# Side-chain changes in a minibinder against a DUF6922 protein

The target is a DUF6922 domain-containing protein from the Parcubacteria group.

Target sequence: MRCAGKNIMQFRQSLFWDADPKTIDPKRHARYIIERILDFGNDREVRWMWHYYDHALIRNVTKTSRVIHPQSRTLWMLLTAHS

Starting binder sequence: SLSEAEKAEFRAELDEARADIEAGFEEKKRRGGKVAELRKIFAEMYQHILNAIDGGDSPKWLIMLYRFAADEYLVNQ

Folding the sequences together gives this model.
Amino acid sequence: MRCAGKNIMQFRQSLFWDADPKTIDPKRHARYIIERILDFGNDREVRWMWHYYDHALIRNVTKTSRVIHPQSRTLWMLLTAHS
Amino acid sequence: SLSEAEKAEFRAELDEARADIEAGFEEKKRRGGKVAELRKIFAEMYQHILNAIDGGDSPKWLIMLYRFAADEYLVNQ
């Protein structure tokens, strides 16, 4: 659902294949959302994540996640290094 | 995996992205922005993507992130 002028992201089912997208809360499920976008996000989802979450949080998830791909970790550590 | 011909095509695509990003660096420098640390980061991104191509991985998603980083650090900052 989209509210006027708010940063409510419409998530693809293919990004969250193991959950109902309507139950995913960006504040409560931040790590889960970030991990999926780090590996599988399209351009729109990546840009939403970058502006919605603190970059320190994105970097911490990048560093500590046990589920993201090594190539994603390498690139996202570089992307978040200057933030 | 990638054939040698496919690797060459992807290297050309990566080099096209780097050329576009270099224009972004020149514009940021023209605006008085600091570029030295960012140039190091983007050189490392370039090498990581090149290594993925040479290892036989499609670089399409990595190049998208490379261009995204340029938009955020060189255009939007």

All structures and effects on binding described here are computed predictions, not measurements.

## E44W and A52M

Together, E44W and A52M in binder helix 2 are predicted to weaken binding greatly. Originally, E44 rests against target L78 and A52 grazes target Q71. With both enlarged, the binder has no reliable placement. Crowding is plausible, but neither change can be blamed individually.

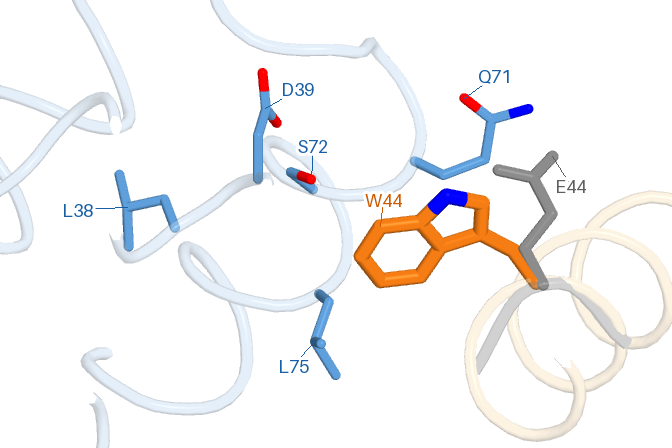
E44W with target L38, D39, Q71, S72 and L75 in blue, the old side chain in gray and the new in orange, with the old binder overlaid on the new pose. Here and below, any dashes link polar atoms that lie close in one sampled model; the text follows the consensus of the predictions, so the two can differ.

## Y73S

The predicted effect of Y73S, in helix 3, is strongly negative. Tyrosine lies against target W50, L79 and H82, and hydrogen-bonds to target S83 and the L79 backbone. Serine holds no lasting contact, suggesting that a hydroxyl is of little use without the ring's reach and surface.

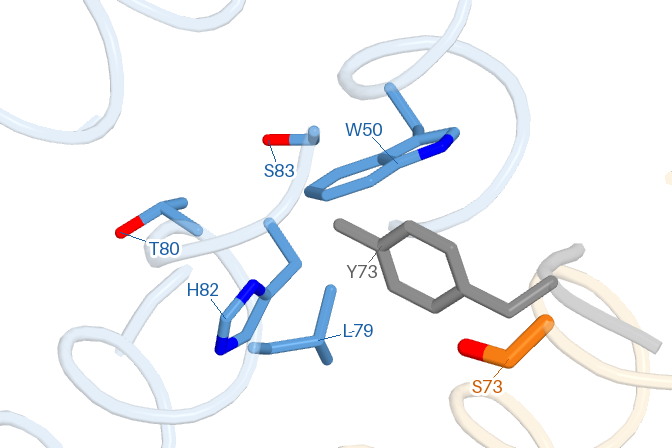
Y73S beside target W50, L79, H82 and S83.

## A69L

With A69L in helix 3, the candidate is expected to be a much weaker binder. Alanine sits against target L79, whereas leucine leaves the binding pose uncertain. Both are hydrophobic, so the likely problem is a lack of room.

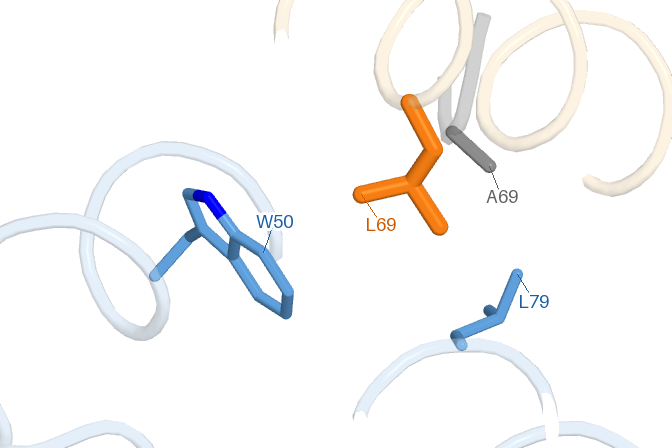
A69L with target W50 and L79.

## D71E

D71E, in helix 3, is predicted to diminish binding. Either acid forms a salt bridge with target R47, but neighboring binder E72 loses its bonds to target R47 and H51, gaining a hydrogen bond to target W50. Binder I41 also loses contact with target H82. The extra methylene seems to disturb the surrounding polar network.

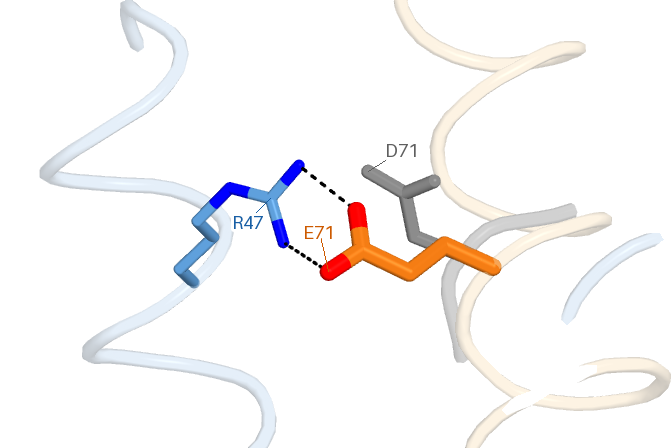
D71E and target R47.

## M45Q

M45Q, in helix 2, is predicted to weaken binding sharply. Methionine nestles among target L75, L78 and L79, which glutamine only brushes, probably because its polar amide suits leucines poorly. Binder H48 also loses its hold on target Q71 and T74, and new contacts from binder W61 and M64 do not compensate.

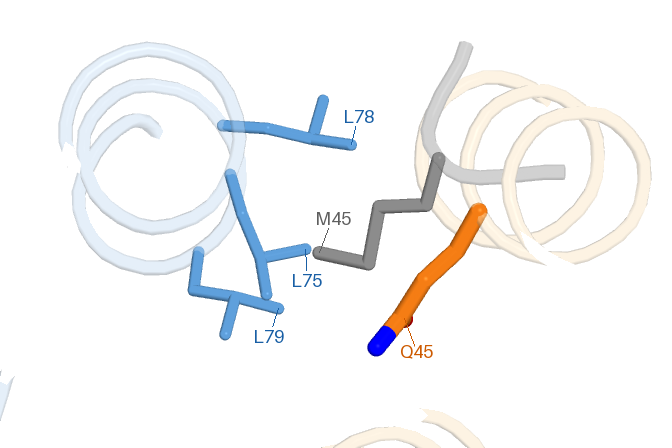
M45Q with target L75, L78 and L79.

## F68W

For F68W, in helix 3, the predicted effect is negative. Phenylalanine fits against target V46, R47, W50, W76 and L79, and tryptophan keeps all but L79. Binder L62 gains contact with target Q71, but binder H48 loses its hydrogen bond to that residue's backbone. The larger ring may shift how the helices sit.

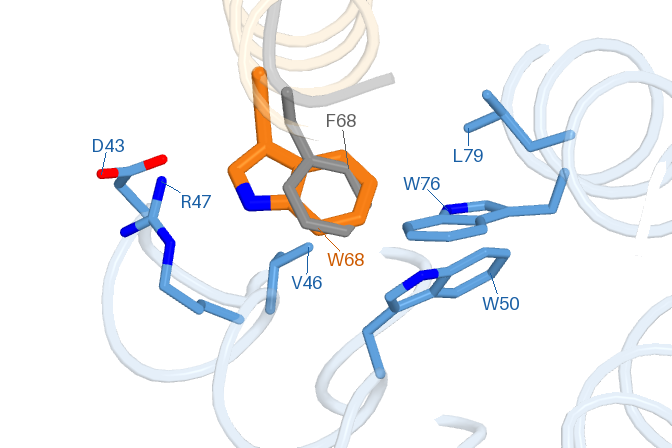
F68W with target V46, R47, W50, W76 and L79.

## E37T

E37T, in helix 2, leaves predicted binding about the same. Glutamate's hydrogen bond to target H82 gives way to threonine packing against the same residue, apparently an even trade. The change is not kept.

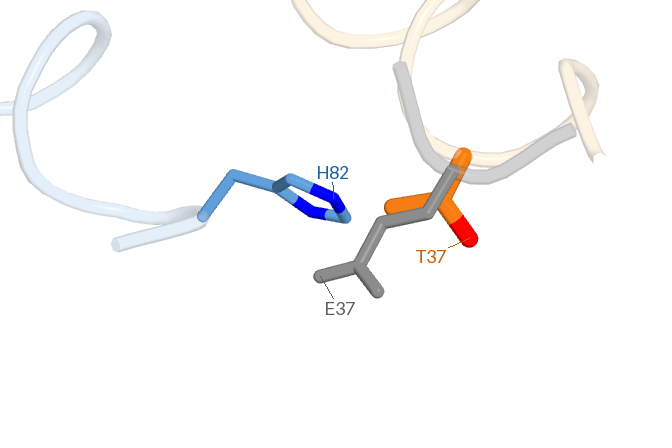
E37T and target H82.

## L38R and A69L

Pairing L38R in helix 2 with A69L in helix 3 is predicted to diminish binding severely. L38 originally touches target H82 and A69 touches target L79, but this candidate cannot be placed with confidence. Since A69L alone is already very damaging, the result says little about arginine.

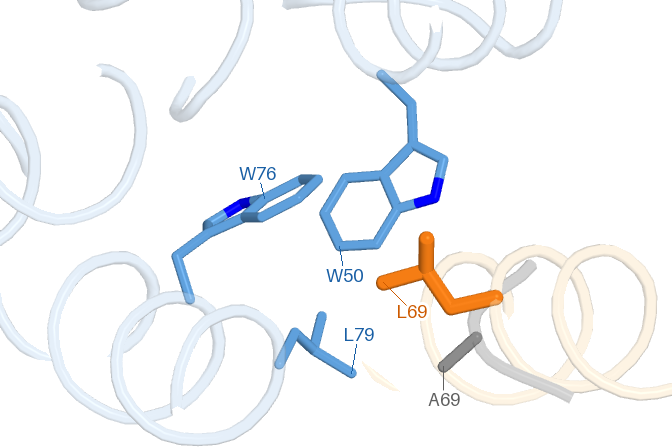
A69L with target W50, W76 and L79.

## M45W and E72A

A candidate carrying M45W and E72A is expected to be a far weaker binder. No dependable pose emerges. Tryptophan may overfill methionine's place among the target leucines. Alanine cannot supply the salt bridge to target R47 or the hydrogen bond to target H51 that E72 makes from helix 3. Either change could be responsible.

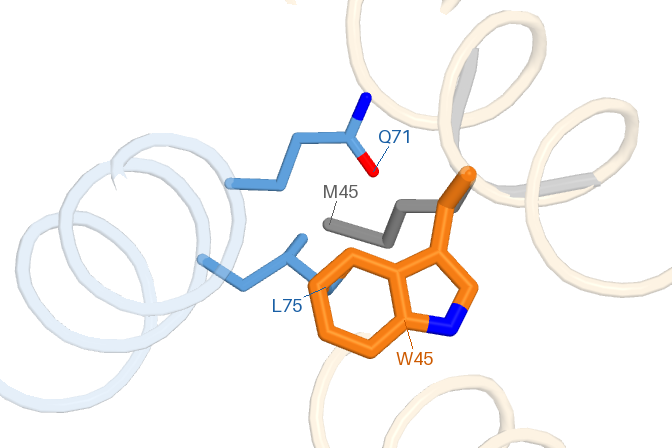
M45W with target Q71 and L75.

## E44K

The predicted effect of E44K is neutral. Lysine leans on target L78 just as glutamate does, which suggests that this contact depends on the side chain's carbon atoms more than its charge. The starting binder remains the best design so far.

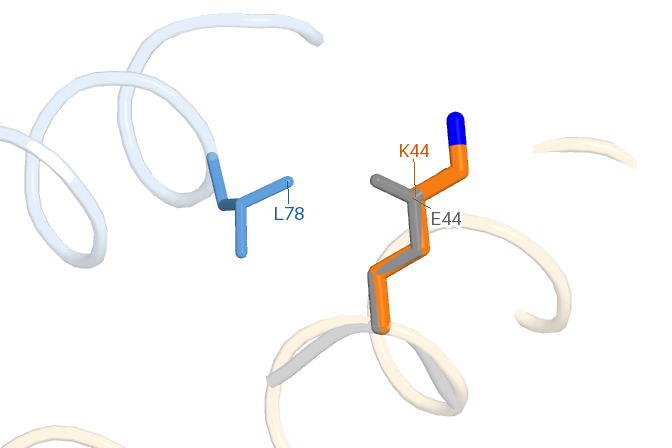
E44K and target L78.

## F68Y

F68Y is predicted to weaken binding greatly. Phenylalanine's well-defined seat around target V46, W50 and L79 gives way to an uncertain pose. Tyrosine adds only a hydroxyl, which may be costly to fit and bury in such hydrophobic surroundings.

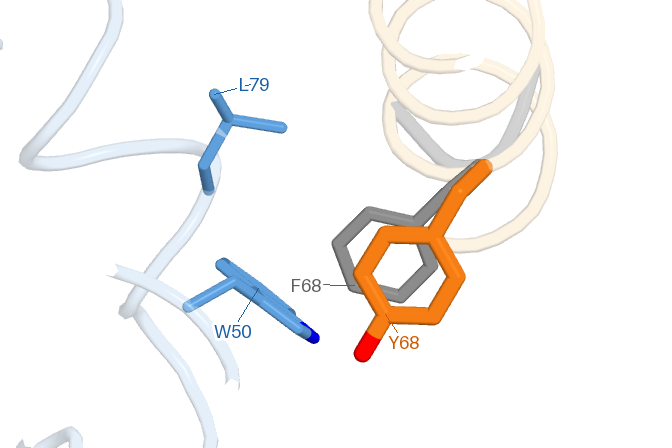
F68Y with target W50 and L79.

## E44A and E72G

Combining E44A and E72G has a strongly negative predicted effect. The binder's position becomes unreliable. Alanine shortens the side chain next to target L78, while glycine removes the one that engages target R47, W50 and H51 and may loosen helix 3. Their contributions cannot be separated here.

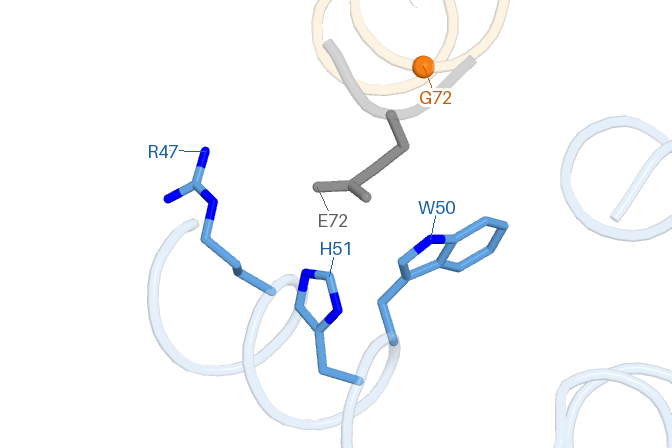
E72G with target R47, W50 and H51.

## M45G and F68Q

M45G with F68Q is predicted to diminish binding. Two large hydrophobic side chains disappear and the binder adopts a different pose, in which G45 only skims target L75 and Q68 has no consistent partner. The contacts do not explain why this costs less than M45Q or F68Y alone.

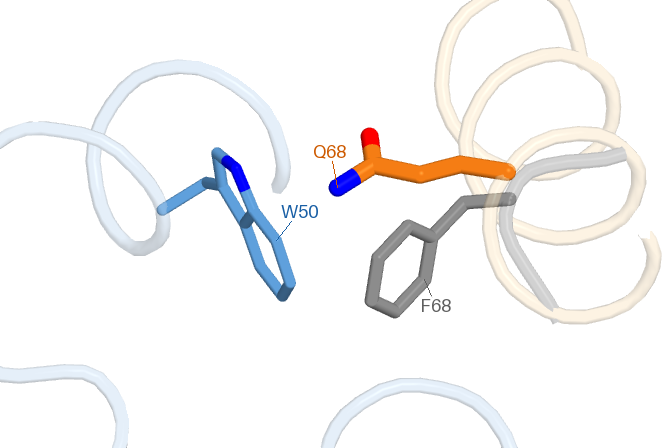
F68Q and target W50.

## D54N

D54N, in helix 2, is predicted to leave binding essentially unchanged. Neither aspartate nor asparagine maintains contact with the target, so removing this charge probably matters little. The change is not carried forward.

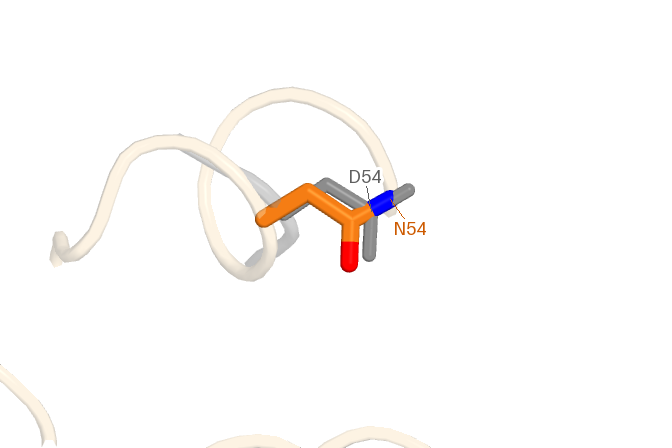
Close-up of D54N in the binder.

## D71P

With D71P, the candidate is expected to be a much weaker binder. Proline cannot replace aspartate's salt bridge to target R47, and no trustworthy pose is found. Lacking a backbone amide hydrogen, proline may also distort helix 3 beside binder E72 and Y73.

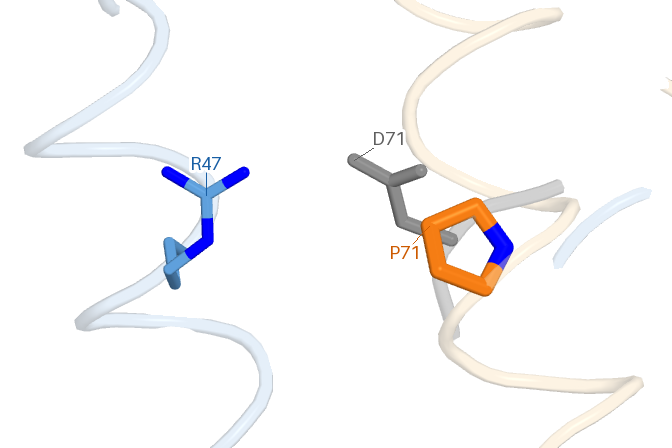
D71P and target R47.

## E44A and A52V

Together, E44A and A52V are predicted to boost binding greatly. A44 still meets target L78, and V52 now rests against target Q71, which alanine hardly reached. Binder L62 gains contact with target Q71, and binder M64 with target N42. Binder W61 trades its hydrogen bond to the target G41 backbone for one to target S72.

Valine may fill a small gap while alanine stabilizes helix 2, though neither change is tested alone. Both are carried forward in the best design so far.

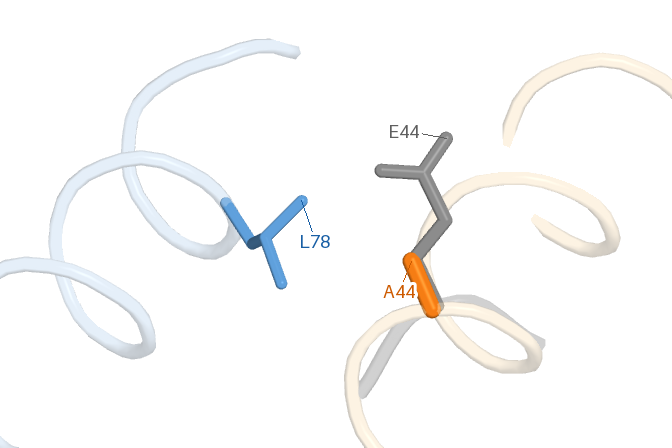
E44A and target L78.

## L38A

Added to that design, L38A in helix 2 has a strongly negative predicted effect. Leucine reaches target H82, but alanine has no stable contact. Binder Y73, W61 and L62 also lose interactions with target W50, S72 and Q71, respectively, so leucine may steady the whole interface. It is retained.

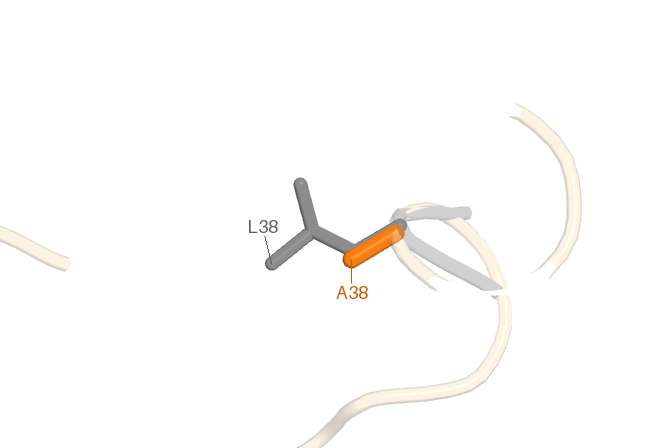
Close-up of L38A in the binder.

## W61H

W61H, early in helix 3, is predicted to strengthen binding. In the best design so far, tryptophan touches target Q71 and hydrogen-bonds to target S72. Histidine instead lies against target D39, F40 and G41, with hydrogen bonds to the backbone of target L38, D39 and G41. Its compact polar ring seems suited to the backbone groups exposed where a target helix ends. The change is kept.

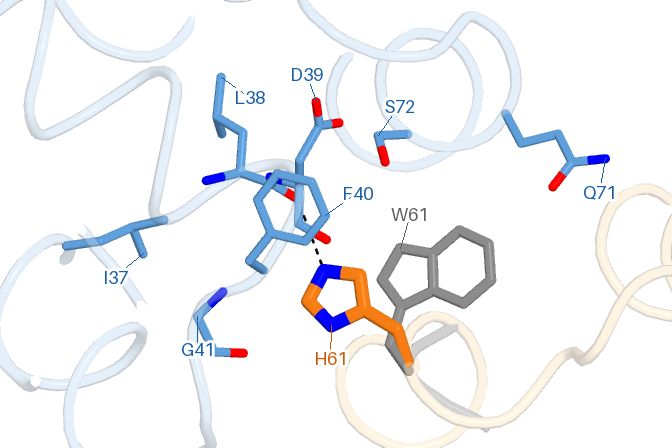
W61H with target L38, D39, F40, G41, Q71 and S72.

## The design with E44A, A52V and W61H

The best design overall carries these three changes and is expected to be a far stronger binder than the start, with a confidently modelled interface.

Final sequence: SLSEAEKAEFRAELDEARADIEAGFEEKKRRGGKVAELRKIFAAMYQHILNVIDGGDSPKHLIMLYRFAADEYLVNQ

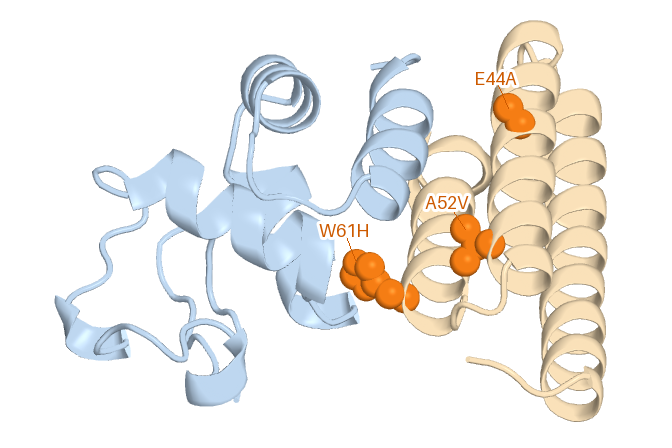
The whole final complex, with the target pale blue, the binder pale orange and the side chains changed by E44A, A52V and W61H as orange spheres.

## What this target wants from a binder

The predictions favor a closely fitted hydrophobic center. Binder M45 covers target L75, L78 and L79, binder F68 sits by target V46 and W50, and a small binder A69 leaves room for target L79. Binder L38 and Y73 provide the bulk to reach target H82.

Around this center, they favor binder D71 and E72 paired with target R47, and histidine at binder position 61 against the target backbone from L38 to G41. Alanine at binder position 44 and valine at 52 are favored as a pair, facing target L78 and Q71. Binder positions 37 and 54 tolerate the changes tried.

The predictions argue against polar side chains at binder positions 45 and 68, extra bulk at 68 or 69, shortening at 38 or 73, and proline or even a longer acid at 71.